# Side-chain replacements in a minibinder for NinB protein

Target, NinB protein: MKLCIKASQFPDHIGNLLHVCQGFEPDQLLDIQIDKHRQRRSLDANAYCWVLLDKLAAALHKPKGEIYRELIREVGGNCETYCGLEKAVDKLAQMWEKNGIGWCADVTDSKLEGCKNVVLYQGSSTYDTRQMSRLIDLVVQECRAQGIETATPAELEKLKEAWH

Starting binder: MTLKEFVESYRNEITPEHFEAFKRIVSDIPEDYEVEDDDVRITYLESDDDNDPYDLLFIKFRAYGEDYGMVFPKPKGQ

Co-folded model of the target and the binder:
């Protein structure tokens, strides 16, 4: 039996509780727990993405960071490209990645002698609503392909709309 | 300002090696190309490491519908 009531309403429920208790054998031990109600916190879209990434990592036997970086690249938003000499590009990549796991720096060779290119991505916490919707759609699609249960379409729409 | 003037404005802001790289990166663009203020973004990223002698200078500009992004080391305190 689980009740969610105002503390002031508890006397109104004593009769029902007694009736439920009378349905057990006299010697049956009962656990009764009374806690302060904590309103369920809304799961934000980025936090939900990480919940799904944990499950995907287990299902795919891959590090969740690798999966996340693949998704960040596929969304492609908030990326910028820079060119420079190898030392400057390599330093930029190292400094960039210190911002967090989703802050990808993809270094490639340039056609220009002695130069490299780097593509810098920002983590999903910086996404606008459109980018976050795309990320959620991609991760949900992969979860469903792996048989992982996801939020309903209505719940997903609420998460996407709440992201600013 | 022309691209030539824009590039020359950095001759003393970065080392000679990186200045030559700057010229190579933009070498496909005519030197008389007009660089508009709205097409340019300059950003400095300061290193938090006191043992690192360099900050980073980012230059981004647009020409002929293409974005050009460059990164150079900038000596601290200069």
């Amino acid at each position: 039996m689980k009740l969610c009531i105002k503390a002031s309403q508890f006397p109104d429920h004593i009769g029902n509780l007694l009736h439920v208790c009378q349905g057990f054998e006299p010697d049956q031990l009962l656990d009764i727990q009374i806690d302060k109600h904590r309103q369920r916190r809304s799961l934000d879209a980025n936090a939900y993405c990480w919940v799904l990434l944990d499950k995907l990592a287990a299902a795919l036997h891959k590090p969740k960071g690798e999966i996340y970086r693949e998704l960040i690249r596929e969304v492609g938003g908030n990326c910028e490209t820079y060119c420079g000499l190898e030392k400057a590009v390599d330093k930029l990549a190292q400094m960039w990645e210190k911002n967090g796991i989703g802050w990808c720096a993809d270094v490639t060779d340039s056609k220009l002698e002695g130069c490299k290119n780097v593509v810098l991505y920002q983590g999903s916490s910086t996404y606008d609503t459109r980018q976050m919707s795309r990320l959620i759609d991609l991760v949900v699609q992969e979860c469903r392909a792996q048989g992982i249960e996801t939020a309903t379409p209505a719940e997903l729409e609420k998460l996407k709309e709440a992201w600013h | 300002m022309t691209l030539k003037e824009f590039v020359e404005s950095y001759r003393n802001e970065i080392t000679p090696e990186h200045f030559e790289a700057f010229k190579r990166i933009v070498s496909d663009i005519p030197e008389d190309y007009e660089v508009e203020d709205d097409d340019v973004r300059i950003t400095y990223l300061e290193s938090d490491d006191d043992n690192d002698p360099y900050d980073l200078l980012f230059i981004k500009f647009r020409a002929y519908g293409e974005d050009y992004g460059m990164v150079f080391p900038k000596p601290k305190g200069q």

All structures here are computer models, and every effect on binding is predicted from them rather than measured.

## Serine 47 to asparagine and aspartate 52 to methionine

Changing binder serine 47 to asparagine and aspartate 52 to methionine is predicted to be deleterious. Both are loop residues. Asn47 rests more fully against target Met95, while Met52 trades a salt bridge to target Lys91 for simple packing. Binder Tyr54 and Leu56 also lose their hold on that lysine. Neither replacement can be blamed alone, and the starting binder remains the parent sequence.

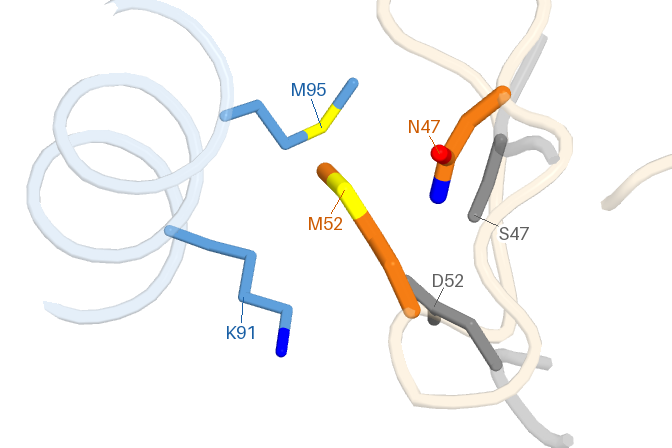
Serine 47 to asparagine and aspartate 52 to methionine, with old side chains gray, new ones orange, and target Lys91 and Met95 blue. Each close-up shows one of several predicted models, with close polar atoms joined by dashes; the discussion ignores those that don't recur across predictions.

## Histidine 18 to aspartate

In the binder's second helix, histidine 18 to aspartate is predicted to be neutral. Histidine lies against target Leu85, whereas the shorter aspartate only grazes it, suggesting that this contact can loosen at little cost. The parent sequence stays.

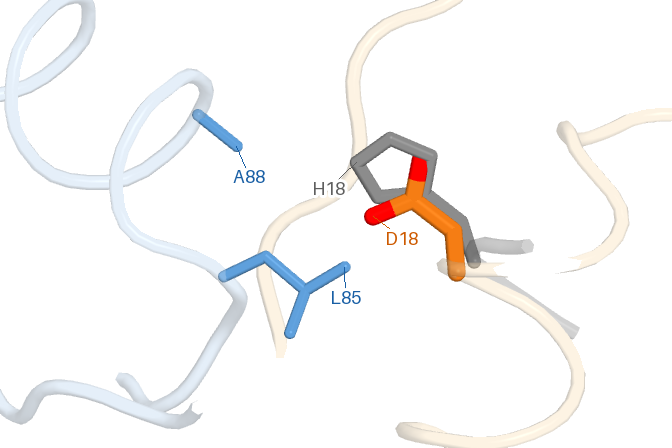
Histidine 18 to aspartate, beside target Leu85 and Ala88.

## Histidine 18 to glutamate

The modelled interface deteriorates on changing histidine 18 to glutamate, and the replacement is dropped. Glutamate still meets target Leu85, so lost contact is not the explanation. Its longer reach may hold a negative charge against a nonpolar surface that aspartate hardly approaches.

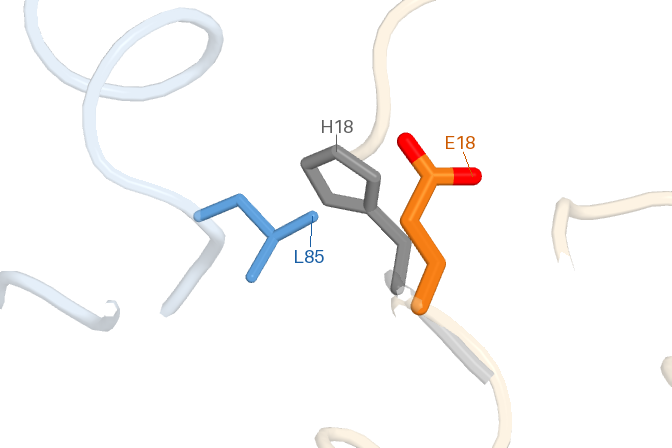
Histidine 18 to glutamate near target Leu85, with the old binder superimposed on the new pose.

## Arginine 24 to lysine and tyrosine 54 to asparagine

Together, arginine 24 to lysine and tyrosine 54 to asparagine leave predicted binding about the same. In the second helix, Lys24 turns glancing contacts into packing against target Leu112 and a hydrogen bond to the Glu113 backbone. Binder position 54 keeps its hydrogen bond to target Lys91, made through backbone atoms that both residues share. Neither replacement is kept.

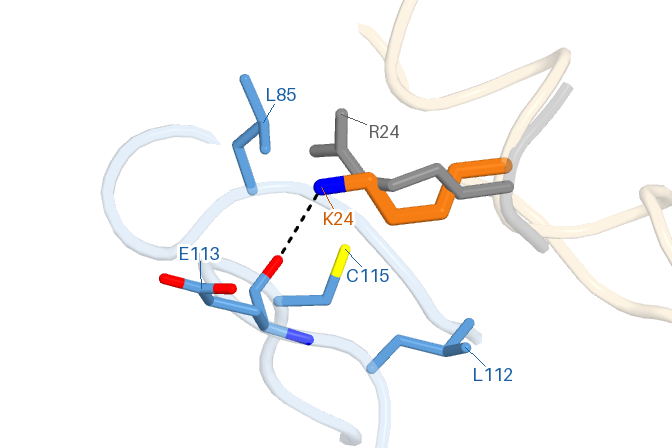
Arginine 24 to lysine, among target Leu85, Leu112, Glu113 and Cys115.

## Isoleucine 25 to methionine

Isoleucine 25 to methionine is expected to be neutral and is not adopted. From the second helix, both side chains contact target Cys83 and Leu112. Methionine also reaches Gly84, without evident benefit.

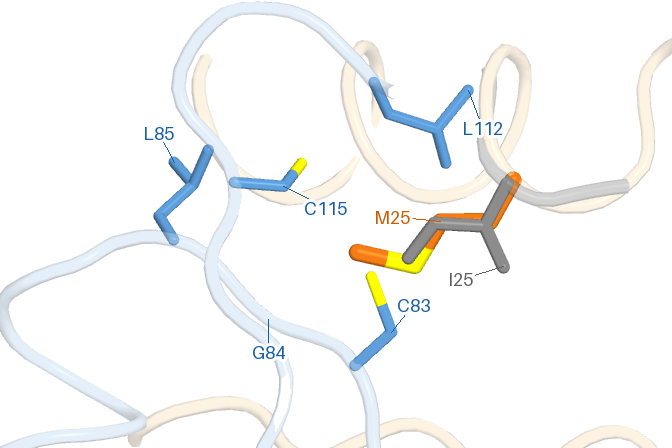
Isoleucine 25 to methionine, with target Cys83, Gly84 and Leu112.

## Isoleucine 25 to alanine and isoleucine 59 to tyrosine

The design combining isoleucine 25 to alanine with isoleucine 59 to tyrosine is expected to be a far weaker binder and is discarded. It cannot be placed reliably on the target. Alanine may be too small to cover target Cys83 and Leu112. Alternatively, tyrosine may disturb the binder's fold at a second-strand position that had no consistent target contact.

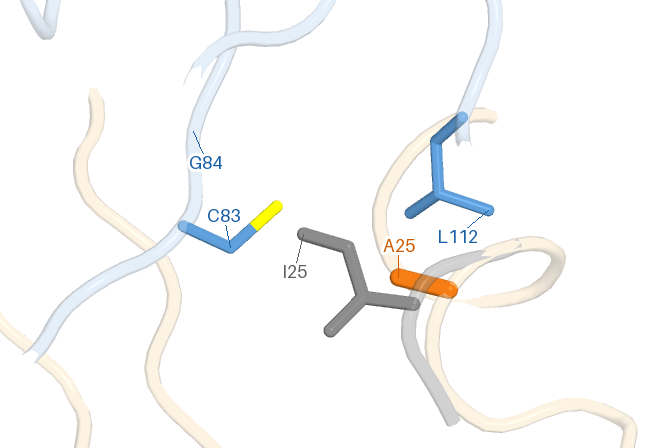
Isoleucine 25 to alanine, with target Cys83, Gly84 and Leu112.

## Aspartate 50 to proline and lysine 60 to arginine

With aspartate 50 to proline and lysine 60 to arginine, the modelled interface improves, and both enter the parent sequence. On the second strand, Lys60 only brushes target Glu80. Arg60 lies along it, forms a salt bridge and hydrogen-bonds to the target Thr81 backbone, as its broad guanidinium group allows. Binder position 50 makes no lasting target contact either way, though proline could stiffen its loop. The contributions cannot be separated.

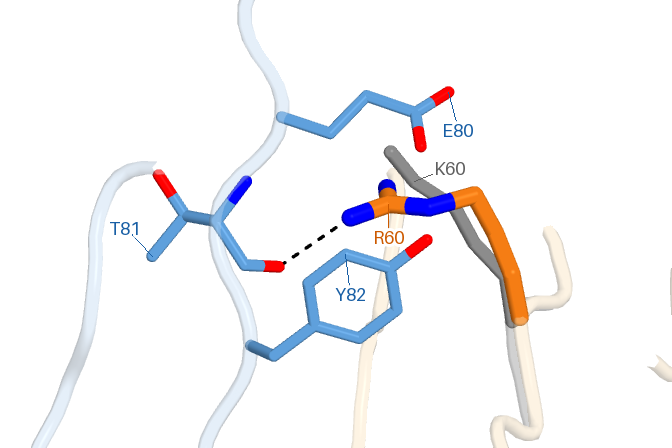
Lysine 60 to arginine, facing target Glu80, Thr81 and Tyr82.

## Proline 73 to leucine

On the third strand, proline 73 to leucine is predicted to be beneficial and is carried forward. Proline scarcely reaches target Ala88, whereas leucine settles against both Lys87 and Ala88. Binder His18, Leu56 and Val71 also close in on Ala88, suggesting that leucine completes a cluster around this small side chain.

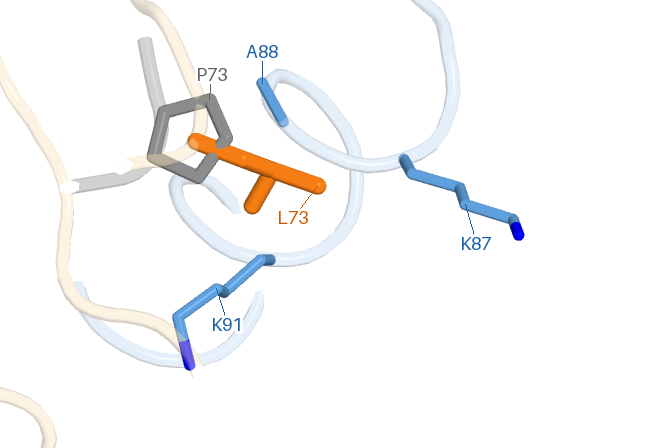
Proline 73 to leucine, beside target Lys87, Ala88 and Lys91.

## Histidine 18 to methionine

The predicted effect of histidine 18 to methionine is neutral, so histidine stays. Methionine keeps the contacts with target Leu85 and Ala88 and adds Lys87, which also gains a salt bridge from binder Glu17. Losses elsewhere, including binder Leu56's contact with target Ala88, may offset the gains.

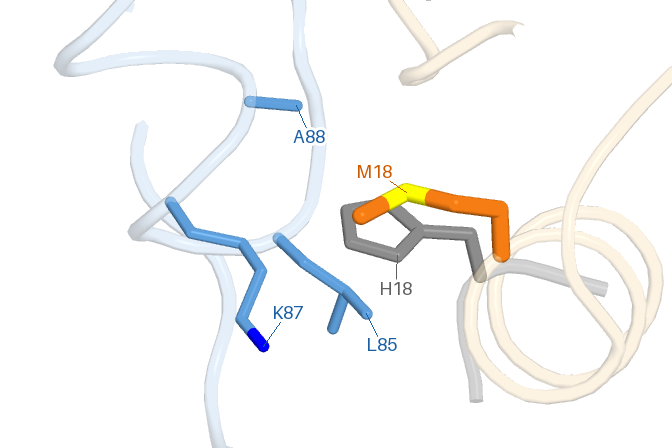
Histidine 18 to methionine, near target Leu85, Lys87 and Ala88.

## Phenylalanine 58 to methionine and valine 71 to methionine

Changing phenylalanine 58 to methionine and valine 71 to methionine makes little predicted difference. Binder Met58 still meets target Tyr82 and Leu92, and Met71 preserves valine's packing and its backbone hydrogen bond with target Cys83. These strand positions appear to accept other nonpolar shapes. The parent sequence is unchanged.

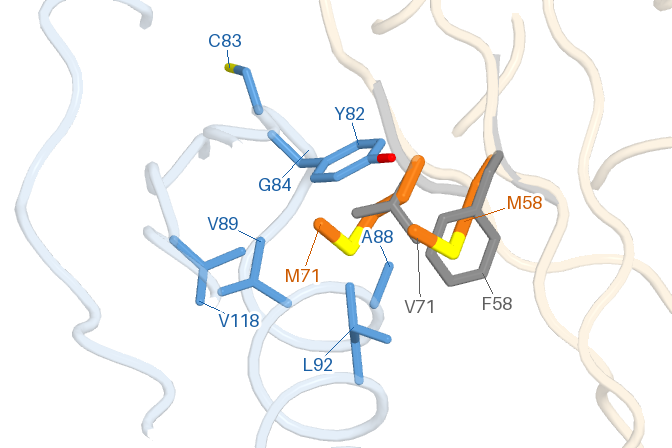
Phenylalanine 58 to methionine and valine 71 to methionine, with target Tyr82, Cys83, Ala88, Val89 and Leu92.

## Phenylalanine 58 to leucine

Phenylalanine 58 to leucine is expected to give a stronger binder and joins the parent sequence. Leucine touches the same target residues, Tyr82 and Leu92. Elsewhere, binder Tyr54 gains contact with target Lys87, while binder Leu45 loosens from target Met95. The contacts do not clearly explain the gain, though a compact, branched side chain may fit better than a ring.

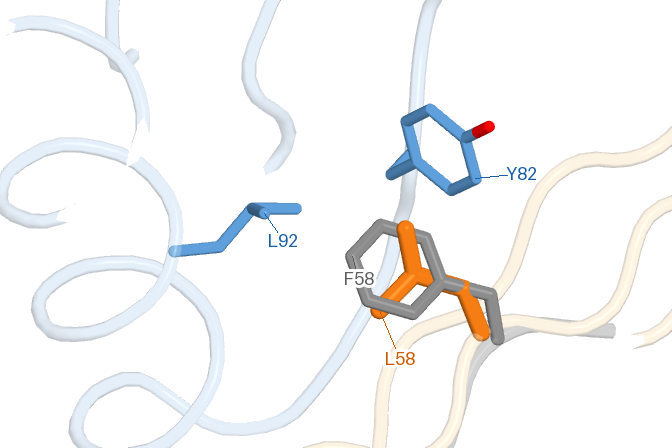
Phenylalanine 58 to leucine, against target Tyr82 and Leu92.

## Arginine 24 to tyrosine and tyrosine 54 to lysine

Arginine 24 to tyrosine with tyrosine 54 to lysine is predicted to be neutral, and neither is retained. Where arginine skims the surface, Tyr24 lies against target Leu112 and Cys115 and hydrogen-bonds to the Glu113 backbone. Binder Lys54 keeps the backbone bond to target Lys91 but gives up packing on Lys87, so the effects may cancel.

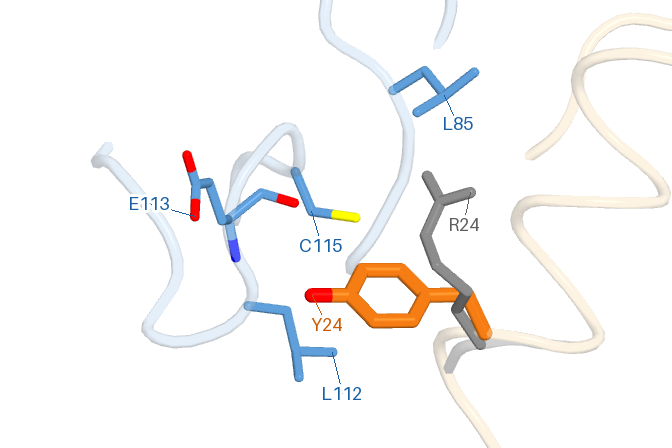
Arginine 24 to tyrosine, among target Leu85, Leu112, Glu113 and Cys115.

## Aspartate 52 to glutamine

Predicted binding holds steady with aspartate 52 to glutamine, which is not kept. The uncharged amide loses the salt bridge to target Lys91, and binder Tyr54 loses its hydrogen bond there too. Both interactions therefore seem dispensable in this parent sequence, and their loss alone may not explain the earlier Asn47 and Met52 result.

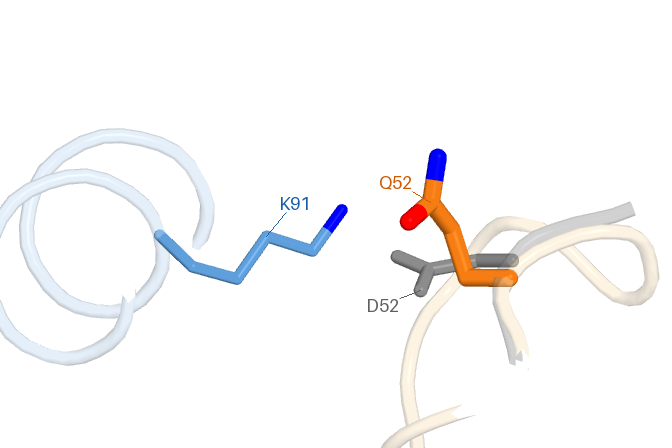
Aspartate 52 to glutamine, beside target Lys91.

## Arginine 41 to tyrosine

On the first strand, arginine 41 to tyrosine is expected to be neutral, and arginine remains. The salt bridge to target Glu80 disappears, and tyrosine finds no stable target partner. Binder Arg60, which also pairs with Glu80, may make that bridge redundant.

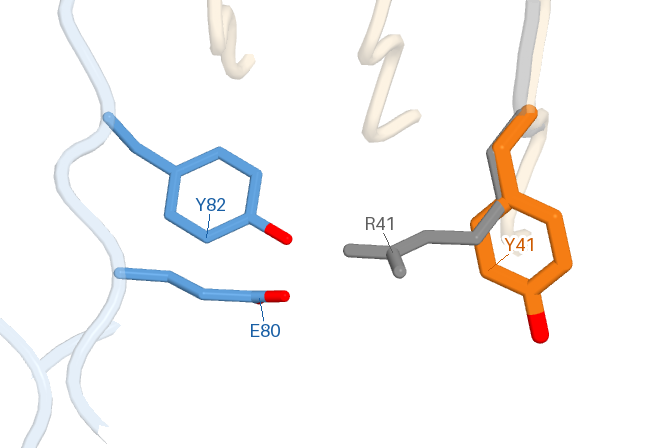
Arginine 41 to tyrosine, near target Glu80 and Tyr82.

## Serine 47 to glutamate

The modelled interface neither improves nor deteriorates with serine 47 to glutamate, so serine stays. Light contact with target Lys91 and Met95 gives way to a salt bridge with Lys91. In a loop, such a pair may only just repay the cost of lost water and mobility.

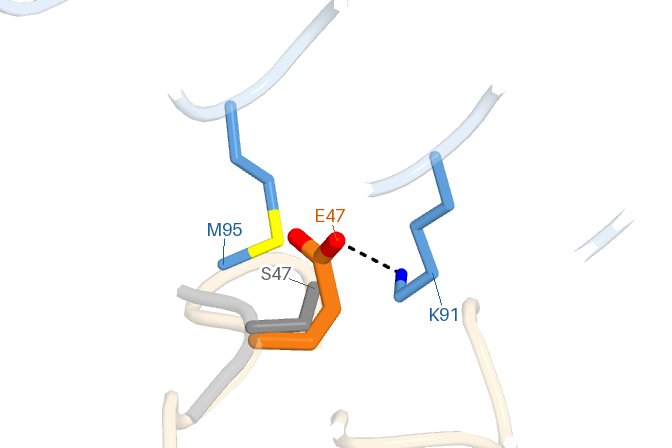
Serine 47 to glutamate, with target Lys91 and Met95.

## Glutamate 46 to proline and arginine 60 to methionine

Pairing glutamate 46 to proline with arginine 60 to methionine is predicted to be neutral, and the parent sequence stands. Loop position 46 grazes target Met95 either way. Binder Met60 loses arginine's polar bonds but still covers target Glu80 and Tyr82. Packing may thus matter more than charge here, unless the proline masks a loss.

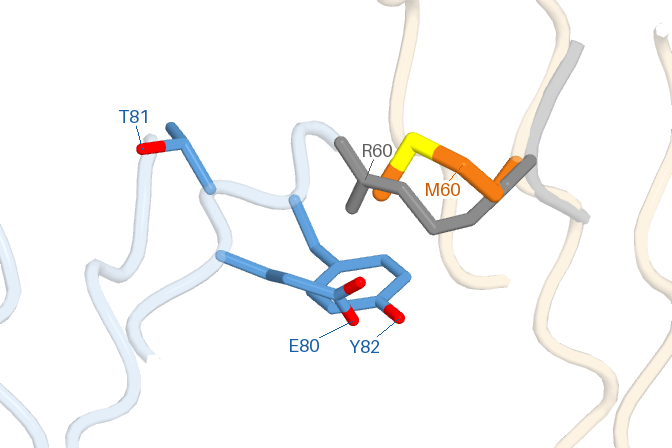
Arginine 60 to methionine, facing target Glu80, Thr81 and Tyr82.

## Leucine 45 to methionine and aspartate 48 to glutamine

A design with leucine 45 to methionine and aspartate 48 to glutamine is expected to bind about as well as the parent sequence and is not adopted. From the first strand, Met45 engages target Leu92 and Met95 more fully, while loop residue Gln48 loses a faint contact with target Lys98.

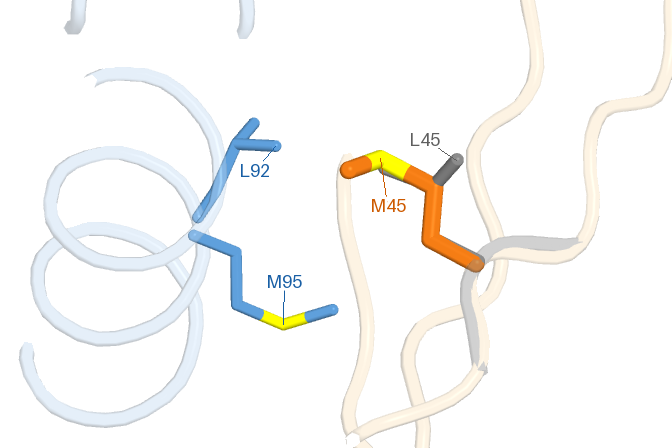
Leucine 45 to methionine near target Leu92 and Met95, with the old binder superimposed on the new pose.

## The resulting binder and the target's preferences

The best design carries aspartate 50 to proline, phenylalanine 58 to leucine, lysine 60 to arginine and proline 73 to leucine. Its interface is modelled with confidence, and it is expected to be a far stronger binder than the starting sequence.

Final binder: MTLKEFVESYRNEITPEHFEAFKRIVSDIPEDYEVEDDDVRITYLESDDPNDPYDLLLIRFRAYGEDYGMVFLKPKGQ

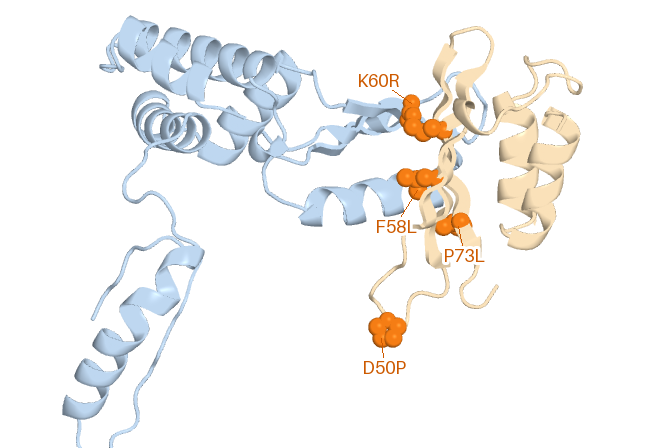
The final complex, with the target pale blue, the binder pale orange and the replaced side chains as orange spheres.

The predictions favor a binder that pairs the backbone of Gly69 and Val71 with target Cys83 and surrounds that pairing with nonpolar side chains. Leucine is preferred at binder position 58, against target Tyr82 and Leu92, and at 73, against target Lys87 and Ala88. Binder Leu56 and Val71 cover the same target helix. Position 25 accepts isoleucine or methionine against target Cys83 and Leu112, and position 60 appears suited to arginine or another long side chain that lies across target Glu80 and Tyr82.

Adding or removing peripheral salt bridges generally changes predicted binding little. The predictions disfavor glutamate at binder position 18, Asn47 combined with Met52, and above all Ala25 combined with Tyr59.